Side-chain replacements in a minibinder against a DUF1934 protein

A histidine on one of the target's strands lies at the heart of this site, with a helix and a loop of the binder gathered around it. The target is a DUF1934 domain-containing protein from Bacillaceae, and the binder has 74 residues. Nothing here was measured: all structures and effects on binding come from computation.

Target sequence: MKENRMPVDISIRTTIRDGKQREKHSMDASGEVLWRGGLMVLRFQEPREEEEARTTQTIQLRDGNLSVRRSGAIAMNQRFVEGIKTEGTYHSVYGPMAMETDTEKVNYEWNEEQGKGIITLVYVLTLQGSVTGTYNMKVTFEEVAQ

Starting binder: MTSKEFLELMIKLFEEFPKEEFVKLFSDEELERGSKLAFYFLPTGNDYKFPDPEKFLELFKFLFDYVQEKKKQQ

That histidine is the target's His25. Each mutant is compared with the parent, the best design so far. Replacements are always in the binder, and the residues they contact are the target's.

Q: Binder loop residue Asn46 rests against the target's His25, and Lys49 hydrogen-bonds to the backbone of Ser26. What follows from changing asparagine 46 to alanine and lysine 49 to tyrosine?

A: The mutant ranks lower. Tyr49 packs against His25 and hydrogen-bonds to it, but Ala46 only grazes it. Binder Tyr40 and Leu42 lose backbone hydrogen bonds with the target, which may outweigh the new contacts.

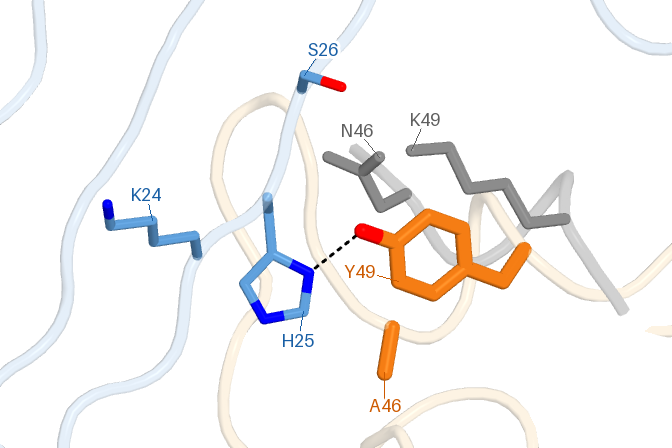
Lysine 49 to tyrosine and asparagine 46 to alanine near the target's His25 and Ser26, with old side chains gray, new ones orange and target residues blue. Only one of the repeated predictions is pictured each time, with dashes for its possible hydrogen bonds; some don't hold up in repeat predictions, and the text doesn't count them.

Q: Binder Phe41 and Asn46 both touch His25, while Leu57 lies against Tyr90 and Tyr94. What about phenylalanine 41 to asparagine, asparagine 46 to phenylalanine and leucine 57 to valine?

A: Together they are predicted to weaken binding greatly, and no reliable pose emerges. Reduced hydrophobic packing at 41 and 57 is plausible, but the replacements cannot be judged separately.

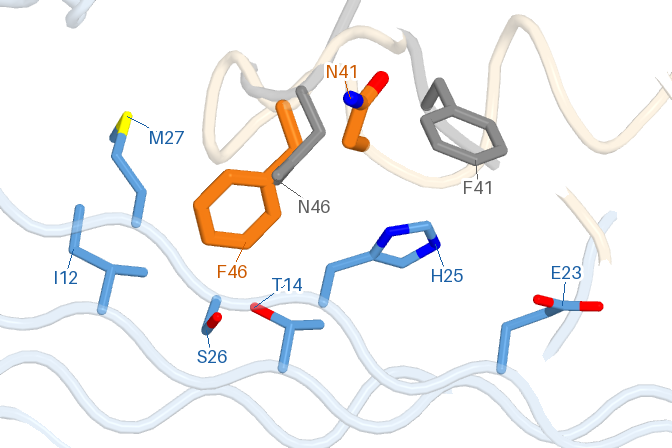
Asparagine 46 to phenylalanine and phenylalanine 41 to asparagine, near the target's Glu23, His25 and Met27.

Q: Leu63, in the binder's fourth helix, has no steady contact with the target. Does changing leucine 63 to isoleucine matter?

A: The calculation disfavors it and leaves the binder's placement uncertain. Interface contacts do not explain this result.

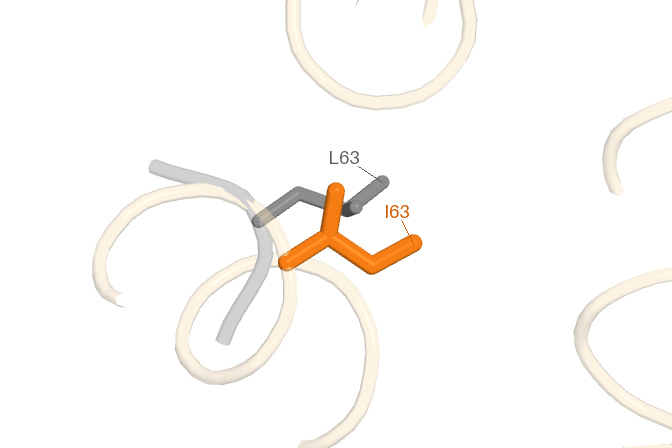
Leucine 63 to isoleucine, with no target residue near enough to draw.

Q: On the same helix, Glu58 touches the target's Tyr94, and Phe64 covers Met97, Leu127 and Gln128. How do glutamate 58 to arginine and phenylalanine 64 to valine fare?

A: The mutant is inferior by the score, with no dependable pose. Valine may be too short to cover that largely hydrophobic patch, though the charge reversal could also contribute.

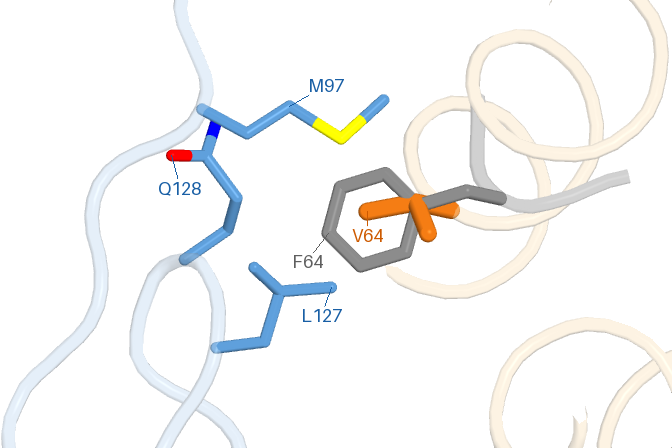
Phenylalanine 64 to valine, beside the target's Met97, Leu127 and Gln128.

Q: Pro43, in the binder's third helix, packs against Leu125 and Tyr135, while Phe56 and Leu63 have no steady target partners. What happens with proline 43 to valine, phenylalanine 56 to leucine and leucine 63 to isoleucine?

A: This combination is predicted to boost binding greatly and becomes the parent. Val43 touches the target's Met76 and forms a backbone hydrogen bond with Arg70, while binder Tyr40 gains packing on Tyr135. Positions 56 and 63 still make no steady contact. Removing proline may let the helix settle differently, but no single replacement can take the credit. Ile63, disfavored alone, is carried forward with the others.

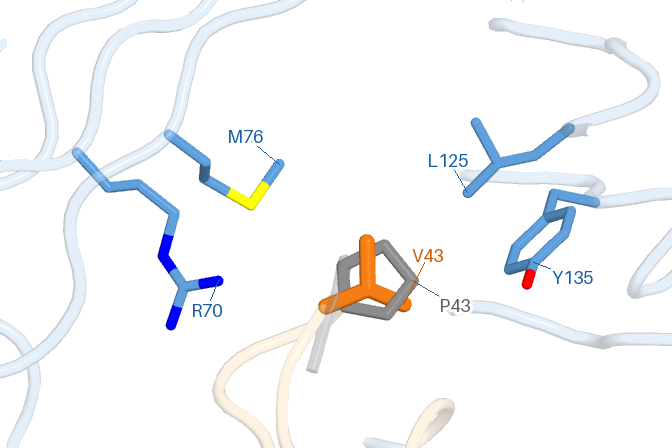
Proline 43 to valine, among the target's Arg70, Met76, Leu125 and Tyr135.

Q: Binder Lys36 forms a salt bridge with the target's Asp18, and binder Tyr48 leans on the target's Pro47 and Arg48. What is the effect of lysine 36 to aspartate with tyrosine 48 to glutamate?

A: The mutant ranks higher, and both replacements enter the parent. Glu48 lies against Arg48, whereas Asp36 now faces a like charge in Asp18. A favorable charge pairing at 48 may outweigh repulsion at 36.

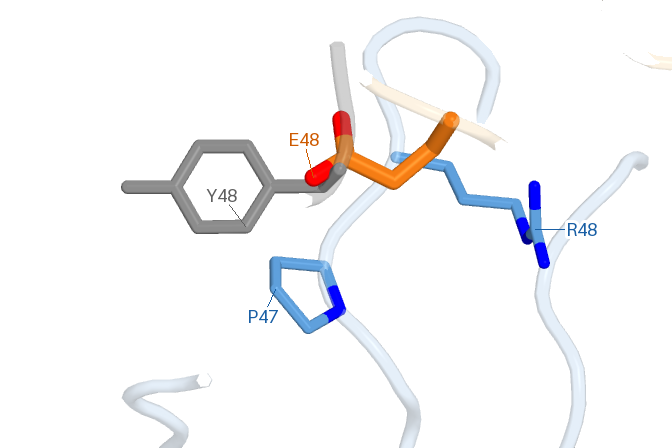
Tyrosine 48 to glutamate, beside the target's Pro47 and Arg48.

Q: Binder Glu48 now rests on the target's Arg48. What does glutamate 48 to lysine do?

A: Predicted binding diminishes sharply, and no trustworthy pose is found. Placing a positive side chain beside arginine probably turns attraction into repulsion.

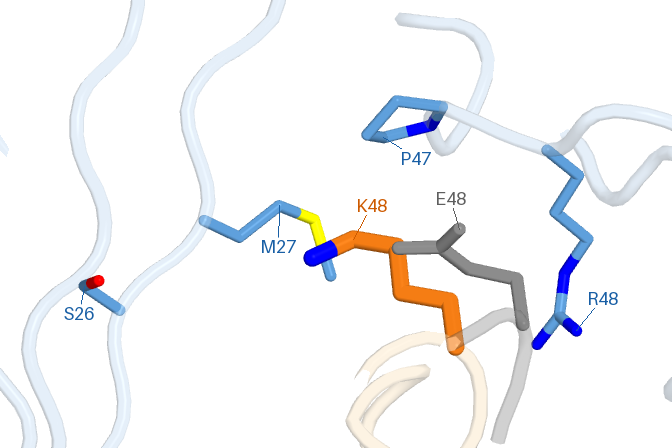
Glutamate 48 to lysine, near the target's Pro47 and Arg48.

Q: In this parent, binder Lys49 hydrogen-bonds to the backbone of Ser26. How does lysine 49 to serine compare?

A: It ranks far lower. Ser49 merely brushes the target's Glu49, and binder Asp47 loses its salt bridge with Arg48. The long lysine may help position the binder's loop as a whole.

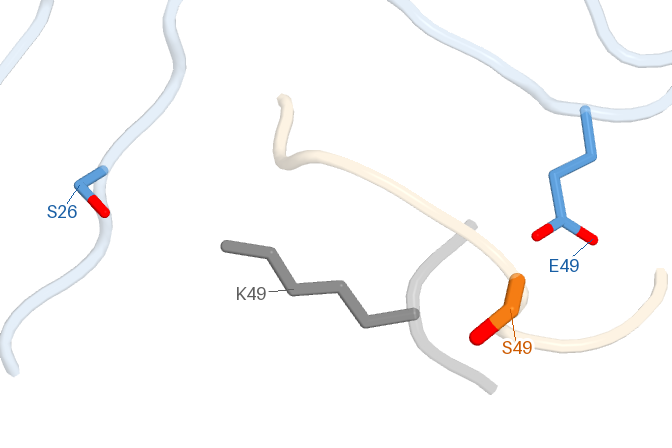
Lysine 49 to serine, near the target's Ser26 and Glu49.

Q: Binder Ser3 hydrogen-bonds to Glu23, Phe41 touches His25, and Lys61 lies along Tyr94. What comes of serine 3 to tyrosine, phenylalanine 41 to asparagine and lysine 61 to isoleucine?

A: The calculation strongly disfavors the mutant and cannot place it with confidence. Both mutants carrying Asn41 fare badly, suggesting that the ring is useful against His25, although neither isolates it.

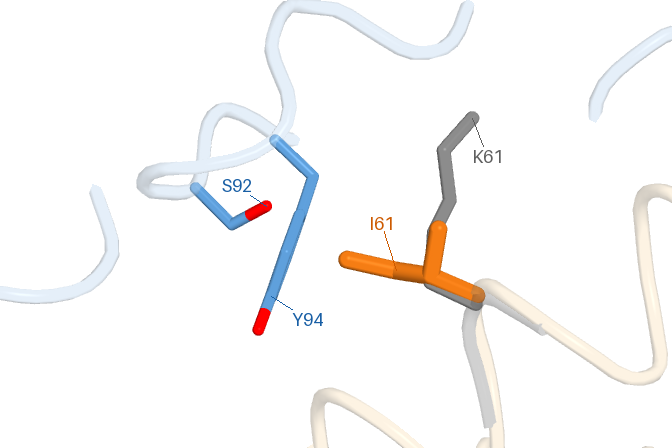
Lysine 61 to isoleucine near the target's Ser92 and Tyr94, with the mutant overlaid on the parent's pose.

Q: Asp47, in the binder's loop, makes a salt bridge with the target's Arg48. What about aspartate 47 to threonine?

A: This is predicted to weaken binding substantially. Thr47 hardly reaches Arg48, and binder Lys49 loses its bond to Ser26. A neutral hydroxyl presumably cannot stand in for a carboxylate beside the arginine.

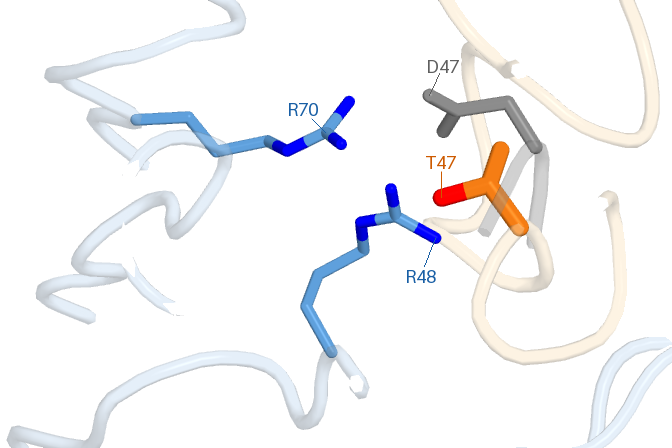
Aspartate 47 to threonine, near the target's Arg48 and Arg70.

Q: Binder Arg33 hydrogen-bonds to Gln21 and pairs with Glu23, while Lys61 packs against Tyr94. How do arginine 33 to glutamine and lysine 61 to asparagine perform?

A: The mutant is far inferior by the score, and its pose is unresolved. Both replacements shorten a side chain and remove a positive charge, so either could be responsible.

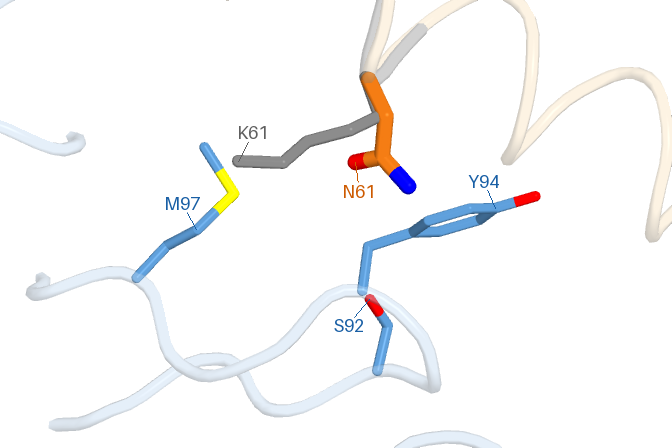
Lysine 61 to asparagine near the target's Tyr94 and Met97, with the mutant overlaid on the parent's pose.

Q: Binder Glu48 still packs against the target's Arg48. What does glutamate 48 to aspartate change?

A: The ranking is about level, and the parent keeps glutamate. Asp48 only skims Pro47 and Arg48, suggesting that charge matters more here than close packing. Binder Lys49 also loses its bond to Ser26, so that bond alone is unlikely to explain the result with Ser49.

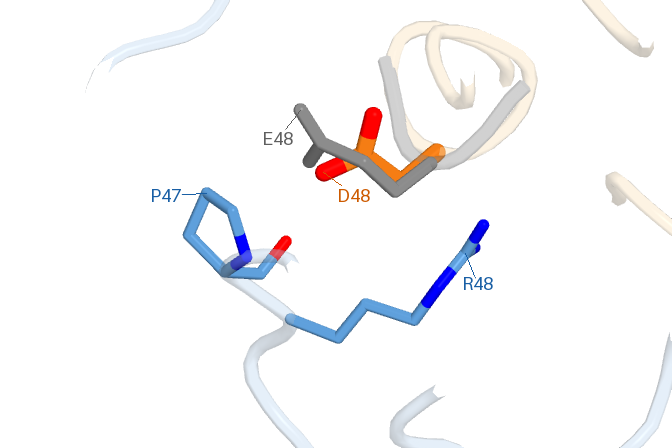
Glutamate 48 to aspartate, beside the target's Pro47 and Arg48.

Q: Binder Asp47 pairs with the target's Arg48, and Phe64 covers Met97, Leu127 and Gln128. What follows from aspartate 47 to serine and phenylalanine 64 to glutamate?

A: The mutant ranks much lower, without a credible pose. Losing the charge at 47 may suffice, judging by threonine there, and a carboxylate at 64 is probably a poor match for methionine and leucine.

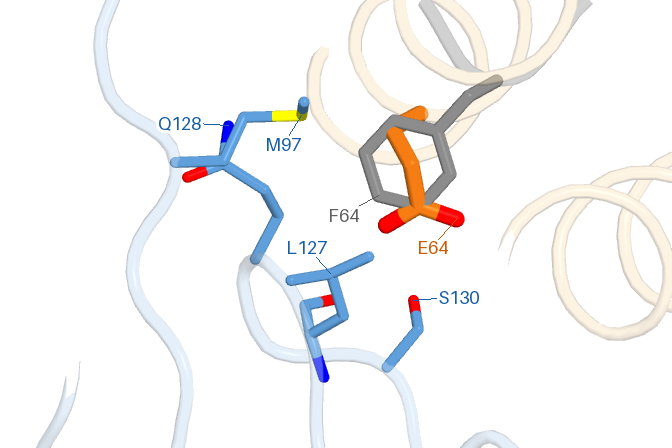
Phenylalanine 64 to glutamate, near the target's Met97, Leu127, Gln128 and Ser130.

Q: Binder Asp36 sits close to the target's Asp18. What happens with aspartate 36 to lysine?

A: The replacement is predicted to strengthen binding and joins the parent. Lys36 again packs against Asp18 and forms a salt bridge, likely exchanging repulsion for attraction. This also indicates that the earlier paired gain came from Glu48: a favored mutant can carry an unfavorable replacement.

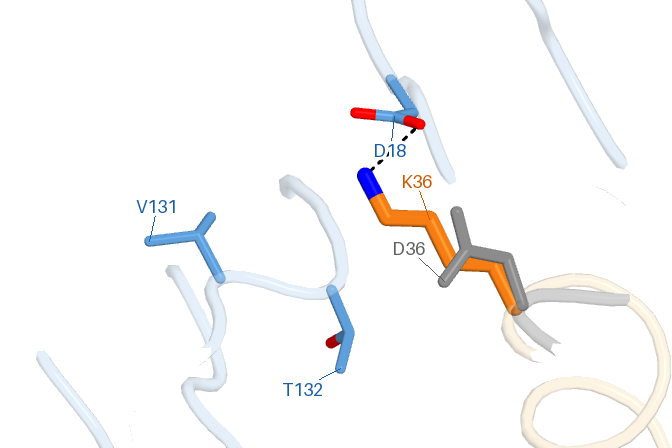
Aspartate 36 to lysine, near the target's Asp18, Val131 and Thr132.

Q: Binder Glu48 now bridges to the target's Arg48 and hydrogen-bonds to the backbone of Glu49, despite their like charges. Binder Leu57 touches Ser92 and Tyr94. What about glutamate 48 to tyrosine with leucine 57 to glutamate?

A: The pair is disfavored by the calculation. Tyr48 makes only a backbone hydrogen bond with Arg48. Glu57 hydrogen-bonds to Tyr90 and the Val93 backbone but leaves Tyr94. The new bonds apparently do not make up for the lost salt bridge and packing.

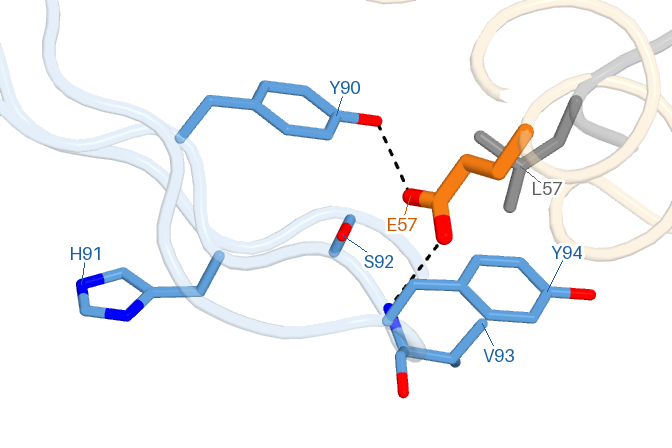
Leucine 57 to glutamate, beside the target's Tyr90, Ser92, Val93 and Tyr94.

Q: Binder Tyr40 packs among Ile16, Glu23, His25, Thr132 and Tyr135 and hydrogen-bonds to the Thr132 backbone. Leu42 makes a backbone hydrogen bond with Arg70, and Phe60 touches Met97 and Leu127. How do tyrosine 40 to proline, leucine 42 to phenylalanine and phenylalanine 60 to leucine fare?

A: They are predicted to diminish binding severely, and no convincing pose results. Proline removes a well-embedded ring and may distort the helix, though the other replacements could share the blame.

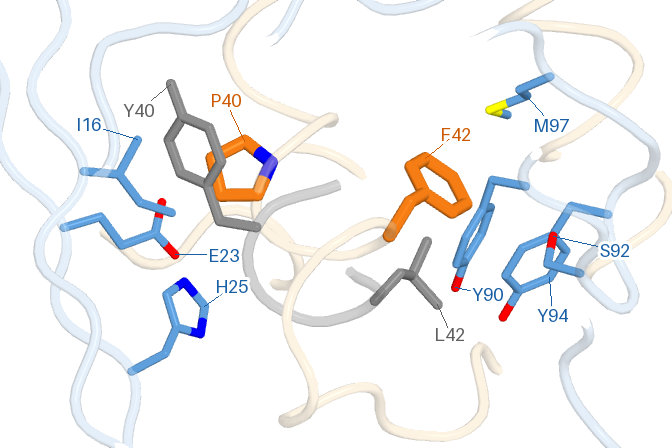
Tyrosine 40 to proline and leucine 42 to phenylalanine, near the target's Ile16, His25, Tyr90 and Tyr94.

Q: With binder Tyr40 in that same pocket and Phe60 on Met97 and Leu127, what do tyrosine 40 to asparagine and phenylalanine 60 to isoleucine do?

A: The mutant ranks far lower, and the binder shifts position. Asn40 engages only His25, through packing and a hydrogen bond, while Ile60 has no steady partner. The two rings probably help seat their helices, though their contributions are not separated.

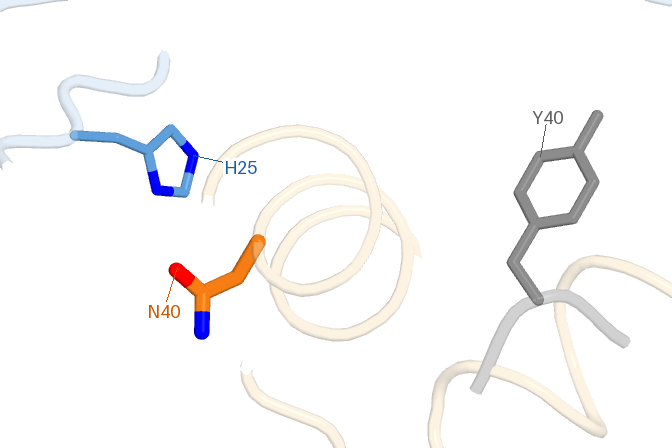
Tyrosine 40 to asparagine beside the target's His25, with the parent overlaid on the new pose.

Q: Binder Arg33 contacts Gln21 and forms a salt bridge with Glu23. What is the effect of arginine 33 to lysine?

A: Predicted binding is essentially unchanged, and arginine stays. Lys33 loses the salt bridge and only brushes Gln21, so these particular contacts seem dispensable, at least while the positive charge remains.

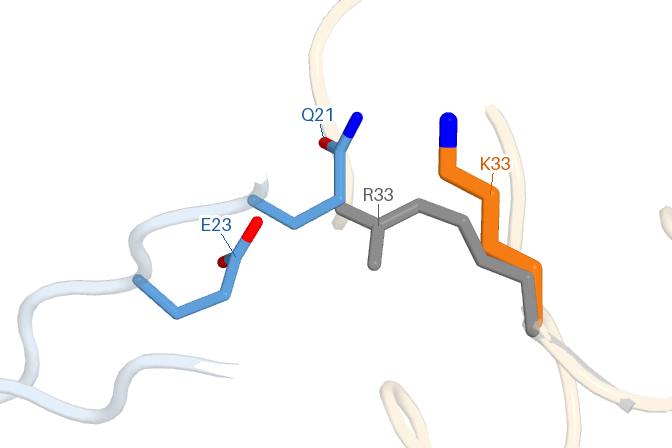
Arginine 33 to lysine, near the target's Gln21 and Glu23.

Q: Gly45, in the binder's loop, lightly touches Met27, Glu46, Arg48 and Arg70, and Glu58 rests on Tyr94. What comes of glycine 45 to aspartate and glutamate 58 to leucine?

A: The mutant is much inferior by the score. Asp45 gains a salt bridge with Arg70, a hydrogen bond with Gln57 and packing on Ile12 and Met27, but sits near the like-charged Glu46. Leu58 still touches Tyr94, while binder Leu42 loses its bond to Arg70. Crowding and repulsion at 45 are plausible causes, although that replacement is not tested alone.

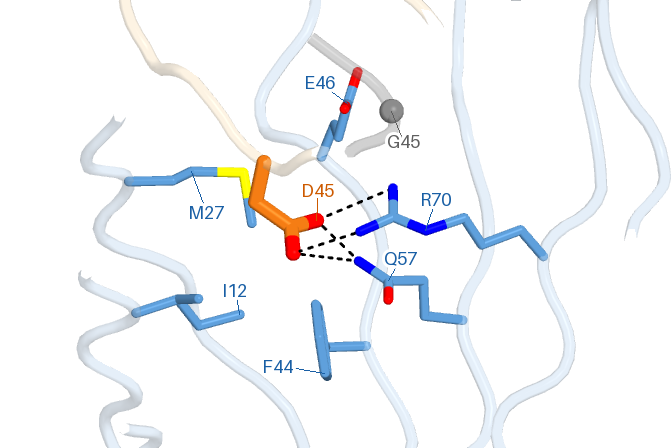
Glycine 45 to aspartate among the target's Met27, Glu46, Gln57 and Arg70, with the parent overlaid on the new pose.

The best design overall carries proline 43 to valine, tyrosine 48 to glutamate, phenylalanine 56 to leucine and leucine 63 to isoleucine, with Lys36 restored. It ranks far above the start, and its interface is predicted with confidence.

Final binder: MTSKEFLELMIKLFEEFPKEEFVKLFSDEELERGSKLAFYFLVTGNDEKFPDPEKLLELFKFIFDYVQEKKKQQ

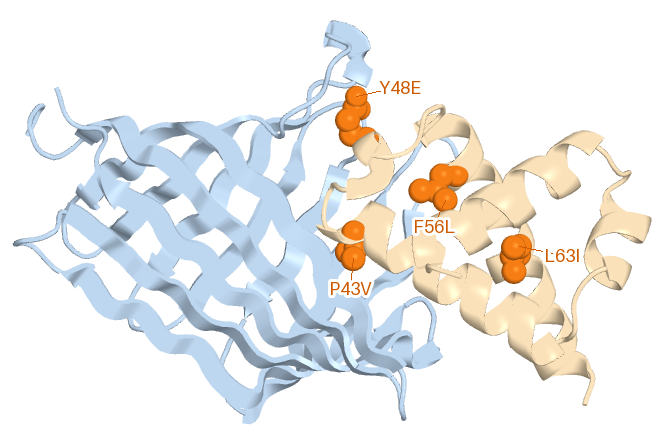
The final complex, with the target pale blue, the binder pale orange and side chains that differ from the start as orange spheres.

The predictions favor a binder that matches the target's charges: lysine at binder position 36 facing Asp18, aspartate at 47 and either acidic residue at 48 facing Arg48. They prefer lysine to serine at 49 and accept arginine or lysine at 33.

The favored packing comes from binder Tyr40 between the target's His25, Thr132 and Tyr135, Phe41 against His25, Leu57 against Tyr94, and Phe60 and Phe64 over Met97 and Leu127. Val43 beside Met76 is favored together with Leu56 and Ile63. All of this packing evidence comes from combined replacements, so it is less certain position by position.

The calculations argue against like charges opposite Asp18 or Arg48, against shrinking the aromatic side chains and, more tentatively, against filling the space at binder Gly45. New hydrogen bonds or salt bridges are no assurance of stronger predicted binding when they come at the expense of existing contacts.